Researcher: The target is an LVIVD repeat-containing protein from Marinoscillum.

Target sequence: MRVLISSLLMAGSLLIGCTDSFEPDFEQESVMGFKPIYADGDQQLALESARAIELAGKIYAYQNLLFVNEVGKGVHIFDNTDPKNPTNLRFLSIPGNNDVAIKKGVMYADSYNDLLALEVTQDTVLLLKRIESVMGFSEEYPFENNSYFECVDPEKGKVVGWERTELEKPKCYRP

Starting nanobody, numbered sequentially like the target: EVQLVESGGGLVQAGGSLRLSCVASGITISGHTLAWYRQPPGNERDWVATIKDGIKIYADSVKGRFTVSRDNAKNTLYLQMNSLEPEDTATYYCWDSDSKIWGQGTLVTVSS

Modeller: All structures and outcomes here are computed predictions about the interface, and none is confirmed by experiment.

Researcher: The first trial pairs K52→V in the binder's CDR2 loop with W95→V in CDR3. What happens?

Modeller: Predicted binding is about the same, so the starting design remains the reference, the one we build on and compare against. The binder sits differently, though. Position 52 leaves target I59 for Q63 and L65. The small V95 loses tryptophan's packing against target L55 and E163 and its hydrogen bond to the A56 backbone. Given the changed pose, the tie doesn't show that either original residue is dispensable.

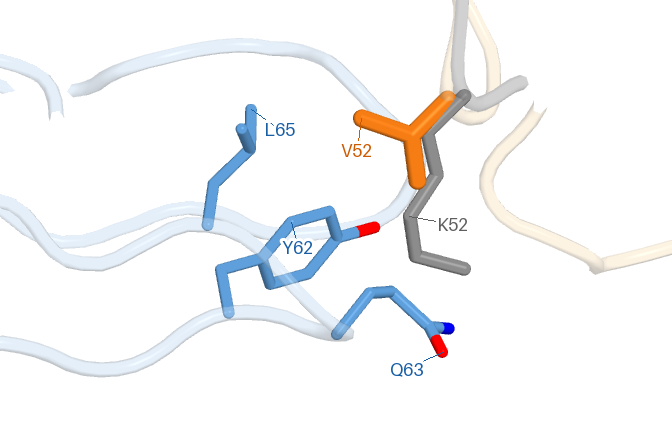
K52→V near target Y62, Q63 and L65, with the old binder laid onto the new pose, the old side chain gray, the new one orange and target residues blue. Only one of the repeated predictions is pictured each time, with dashes for its possible hydrogen bonds; the discussion ignores those that don't recur across predictions.

Researcher: What about S97→A in CDR3?

Modeller: It scores above the reference and takes its place. Serine hydrogen-bonds to the backbone of target A56 and rests against G57, while alanine keeps only the G57 contact. A hydroxyl must shed water to enter an interface, and this bond may not repay that cost.

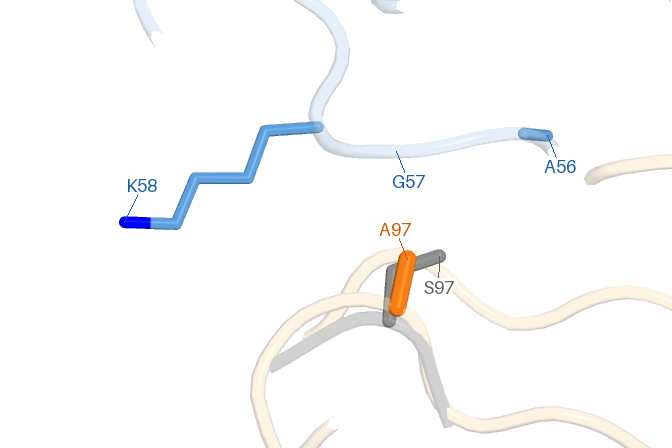
S97→A beside target A56, G57 and K58.

Researcher: With A97 in place, how do K52→R and, in CDR3, K100→E fare?

Modeller: Predicted binding is weaker, so neither is kept. Arginine lies against target I59 as lysine does. E100, however, loses the backbone hydrogen bond to target R164 and only grazes F34, W162 and R164. Elsewhere, binder R45 gains a salt bridge to target E163, while binder Y37 loses its bond to the target's E54 backbone. The charge reversal may shift the interface, but the two swaps can't be separated here.

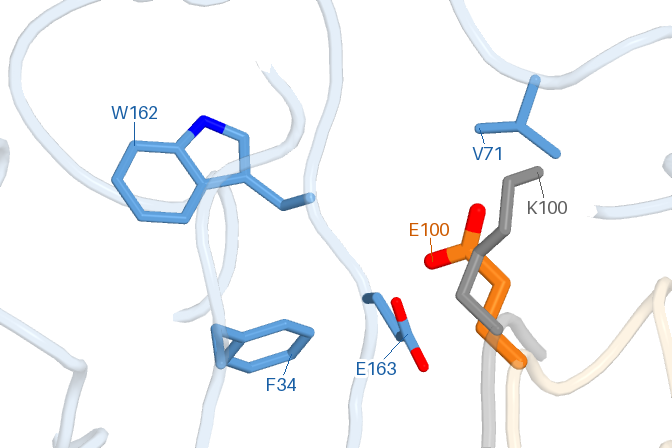
K100→E with target F34, V71, W162 and E163.

Researcher: And K52→Y on its own?

Modeller: That scores far below the reference. Both side chains touch target I59, so the contacts don't explain the drop. Perhaps a rigid, neutral ring suits this spot less than lysine's flexible, charged chain.

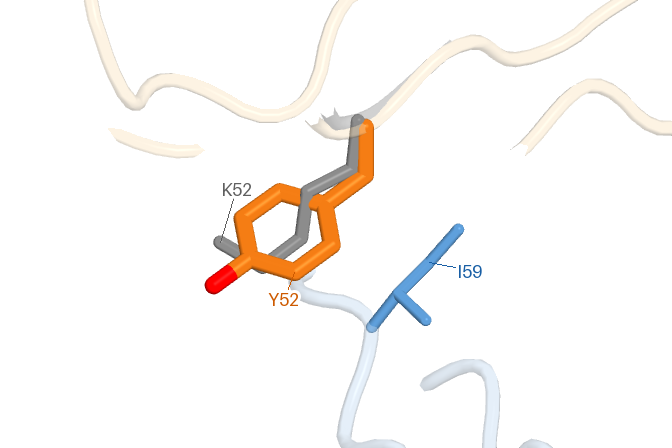
K52→Y next to target I59.

Researcher: What does G54→D in CDR2 do?

Modeller: Predicted binding is essentially unchanged, and the reference stays. Neither glycine nor aspartate makes a lasting contact with the target, which probably explains why the added charge is tolerated.

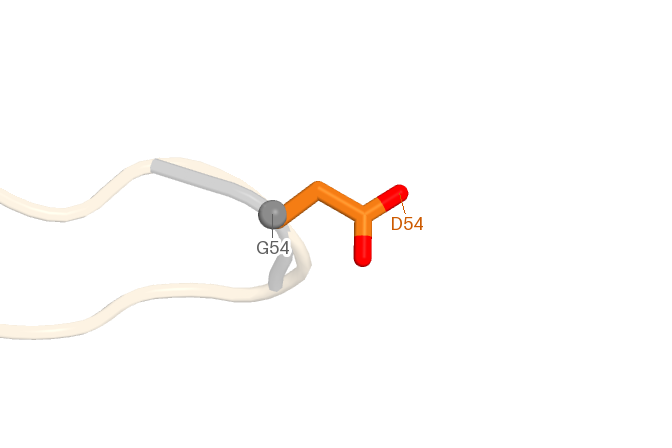
G54→D, with no target residue close enough to draw.

Researcher: Suppose T33→I in CDR1 comes with K100→R.

Modeller: The pair makes predicted binding much weaker. I33 keeps threonine's contacts with target K58 and I59 and adds G57. R100 retains the backbone bond to target R164, while reaching V71 and hydrogen-bonding to N98. Binder I55, meanwhile, comes off target I59. Extra bulk at 33 could be crowding that strand, though either swap may be responsible. Added contacts don't guarantee a better fit.

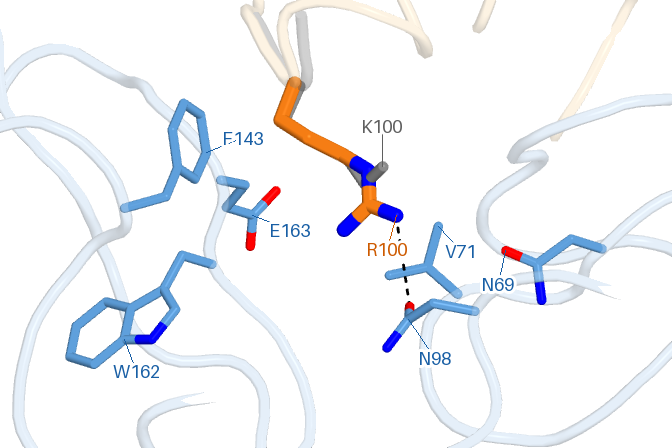
K100→R among target residues including V71, N98, W162 and E163.

Researcher: How about G54→S together with K100→E?

Modeller: It scores below the reference. Position 54 still has no stable partner, and E100 again trades the backbone bond to target R164 for glancing contacts. The salt bridge from binder R45 to target E163 reappears, and binder Y37 loses both its bond and its packing with target E54. Seeing a similar rearrangement twice points to glutamate, possibly repelled by the nearby target E163, although it is never tried alone.

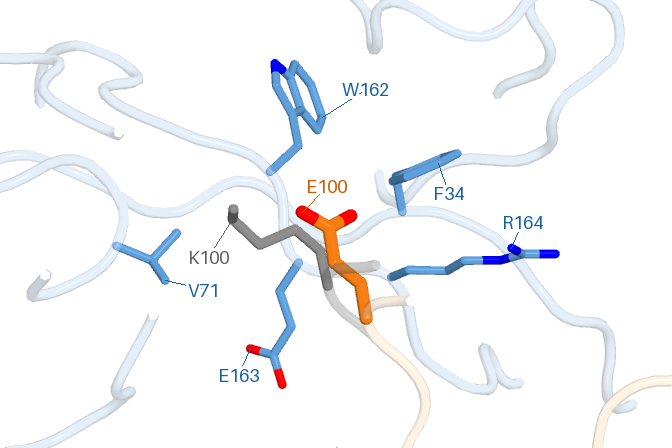
K100→E with target F34, V71, W162, E163 and R164.

Researcher: What comes of T33→N by itself?

Modeller: Predicted binding is far weaker. Threonine sits against target K58 and I59, but with asparagine the binder can't be placed reliably, so there are no new contacts to interpret. A longer, polar amide plausibly matches the hydrophobic I59 poorly.

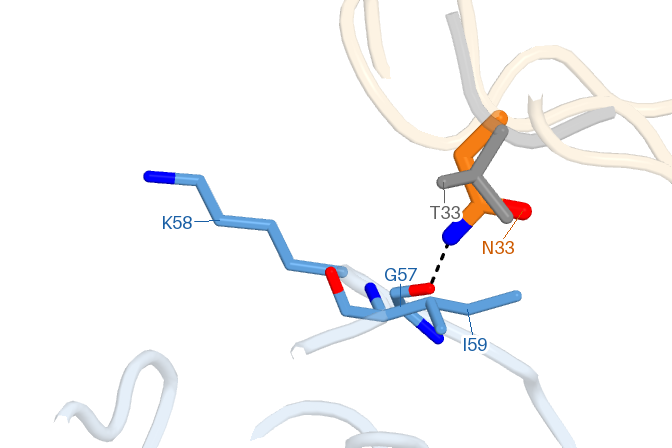
T33→N near target G57, K58 and I59.

Researcher: And K52→V combined with I101→D in CDR3?

Modeller: This variant scores far below the reference, and its position on the target is uncertain. In the reference, binder K52 leans on target I59, and binder I101 on target R164. Aspartate might seem a natural partner for arginine, but it also removes the nonpolar surface that makes that contact. Valine shortens the reach at 52, so the blame can't be assigned.

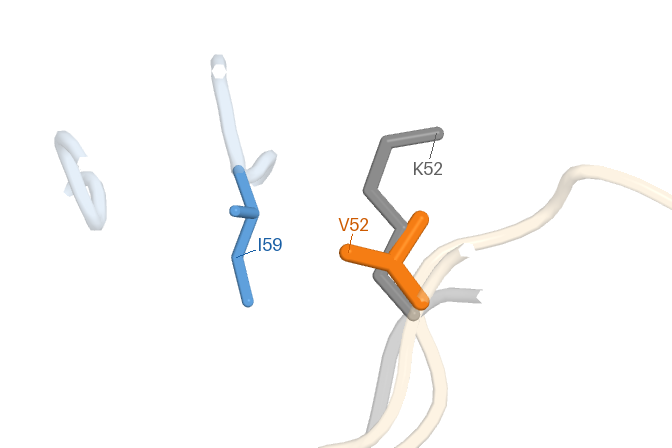
K52→V beside target I59.

Researcher: How does D98→E in CDR3 compare?

Modeller: It gives weaker predicted binding. Aspartate only brushes target K58, whereas the longer glutamate settles against it. Closer contact between opposite charges sounds favorable, so the contacts leave this result unexplained.

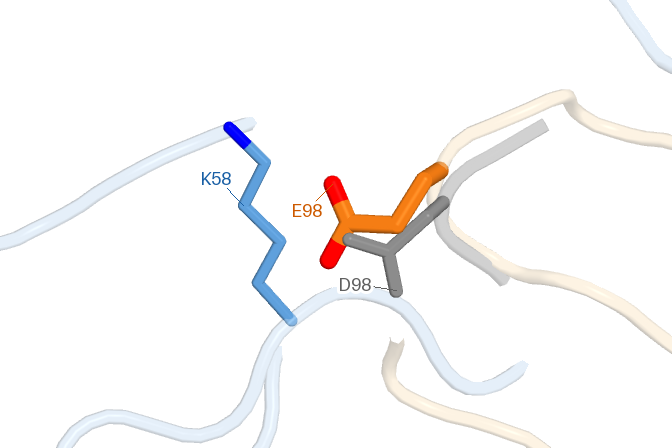
D98→E next to target K58.

Researcher: What about two CDR2 swaps, K52→S and I55→L?

Modeller: Together they score far below the reference, with no dependable pose. Beforehand, both binder residues touch target I59, and I55 also meets target L66. Serine lacks lysine's long carbon chain, and leucine branches differently from isoleucine, so either could spoil the cover over this hydrophobic patch.

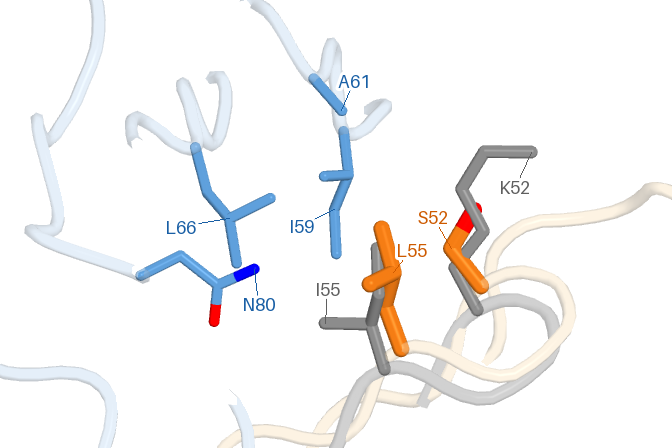
K52→S and I55→L with target I59, A61, L66 and N80.

Researcher: What happens with W95→F?

Modeller: Binding is predicted to be weaker. Phenylalanine still meets target L55 but no longer reaches E163, and it has no ring NH to donate to the A56 backbone. Binder Y37 also loses its bond and packing with target E54. Tryptophan appears to supply both size and a hydrogen bond that the smaller ring cannot.

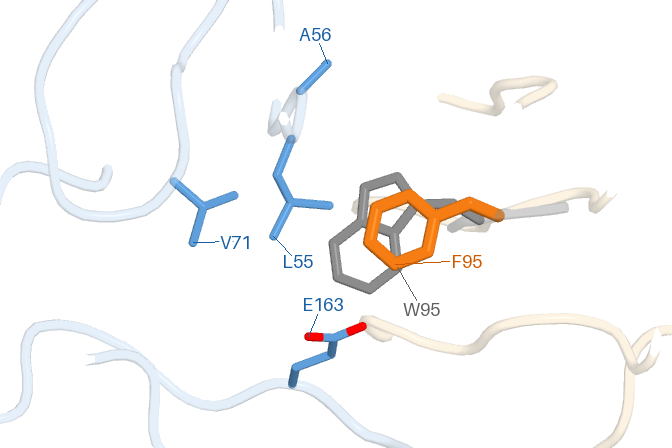
W95→F among target L55, A56, V71 and E163.

Researcher: And T33→S with L34→Q, both in CDR1?

Modeller: Predicted binding is stronger, and both swaps enter the reference. S33 exchanges threonine's packing on target K58 and I59 for a hydrogen bond to the G57 backbone, while binder I57 loses touch with target P86. Dropping a methyl group may let the hydroxyl approach the strand. Position 34 has no persistent target contact either way, but it could influence the loop's shape, so the credit belongs to the pair.

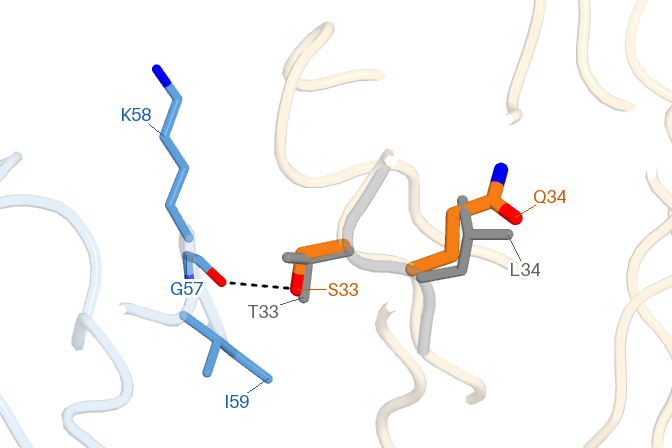
T33→S and L34→Q near target G57, K58 and I59.

Researcher: From there, what do S33→L and K52→F do?

Modeller: They score far below the new reference, and no trustworthy pose emerges. Leucine removes the hydroxyl that bonds to target G57, and phenylalanine puts a ring where lysine meets target I59. Crowding would fit the earlier results at both positions, but that is an inference.

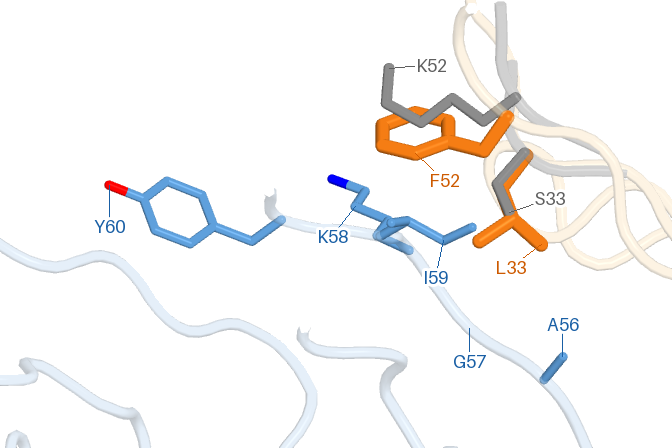
S33→L and K52→F, with the variant laid onto the earlier design's pose, beside target A56 through Y60.

Researcher: How does K52→Y fare now that S33 and Q34 are present?

Modeller: Once more, predicted binding is much weaker. Tyrosine keeps the contact with target I59, but this time binder I55 loses its own. The ring may displace its neighbor, and the smaller residue at 33 doesn't rescue it.

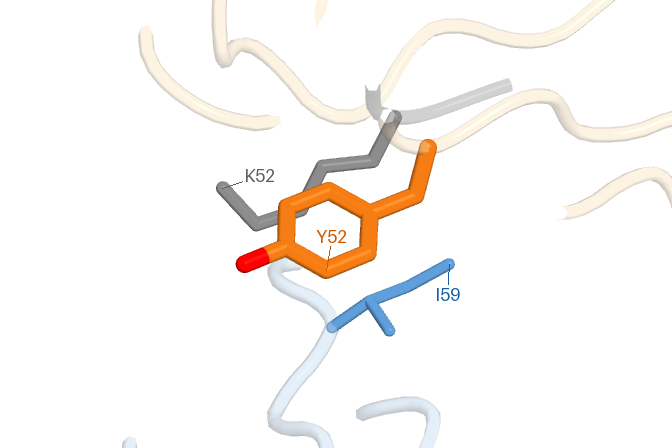
K52→Y beside target I59.

Researcher: What about S99→R in CDR3?

Modeller: It scores above the reference and is carried forward. Serine skims target F143, and arginine has no consistent partner at all. The gains appear elsewhere: binder S33 now rests on target I59, and binder K52 hydrogen-bonds to that residue's backbone. The effect may be indirect, through loop shape or charge, but the contacts don't reveal how.

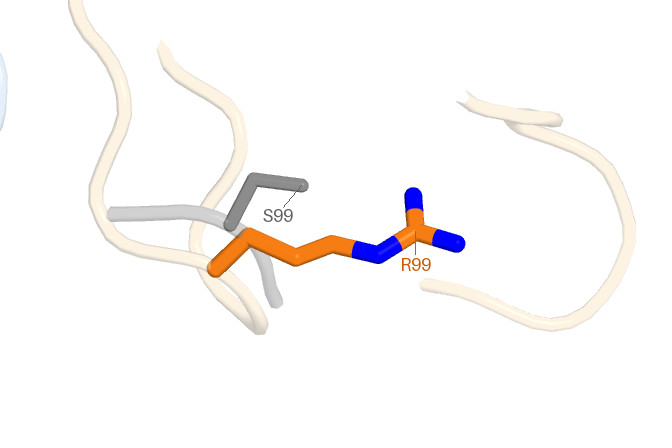
S99→R, with no target residue near enough to draw.

Researcher: Which design is best overall?

Modeller: The one carrying T33→S, L34→Q, S97→A and S99→R. Its predicted binding is far stronger than the starting design's, and its interface is modelled with confidence.

Final sequence: EVQLVESGGGLVQAGGSLRLSCVASGITISGHSQAWYRQPPGNERDWVATIKDGIKIYADSVKGRFTVSRDNAKNTLYLQMNSLEPEDTATYYCWDADRKIWGQGTLVTVSS

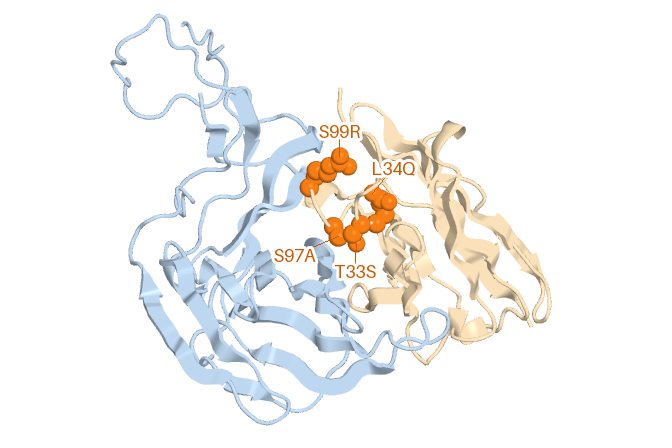
The whole final complex, with the target pale blue, the binder pale orange and the side chains that differ from the start as orange spheres.

Researcher: So what does this target want from a binder?

Modeller: The predictions favor hydrophobic packing combined with hydrogen bonds to the target's backbone. Along the target's G57 to I59 strand, they prefer small binder residues: alanine at 97 and serine at 33, the latter tried only with Q34. Lysine suits binder position 52, where it both packs against target I59 and bonds to its backbone. Nearby, the binder's nonpolar I55 and I57 cover target L66 and F78.

The target's I53 to A56 loop is held by binder aromatics: W95 and the framework residues Y37, W47 and W102, though only W95 is varied. Binder K100 and W102 make backbone bonds to target R164, binder I101 lies against it, and W102 also bonds to target E163. Arginine is favored at binder position 99 without a steady contact, and 54 tolerates aspartate.

On the binder, the predictions argue against tyrosine at 52, asparagine at 33, phenylalanine at 95 and glutamate at 98. Bulky hydrophobic residues at 33 and glutamate at 100 also look unfavorable, though that evidence comes only from paired swaps.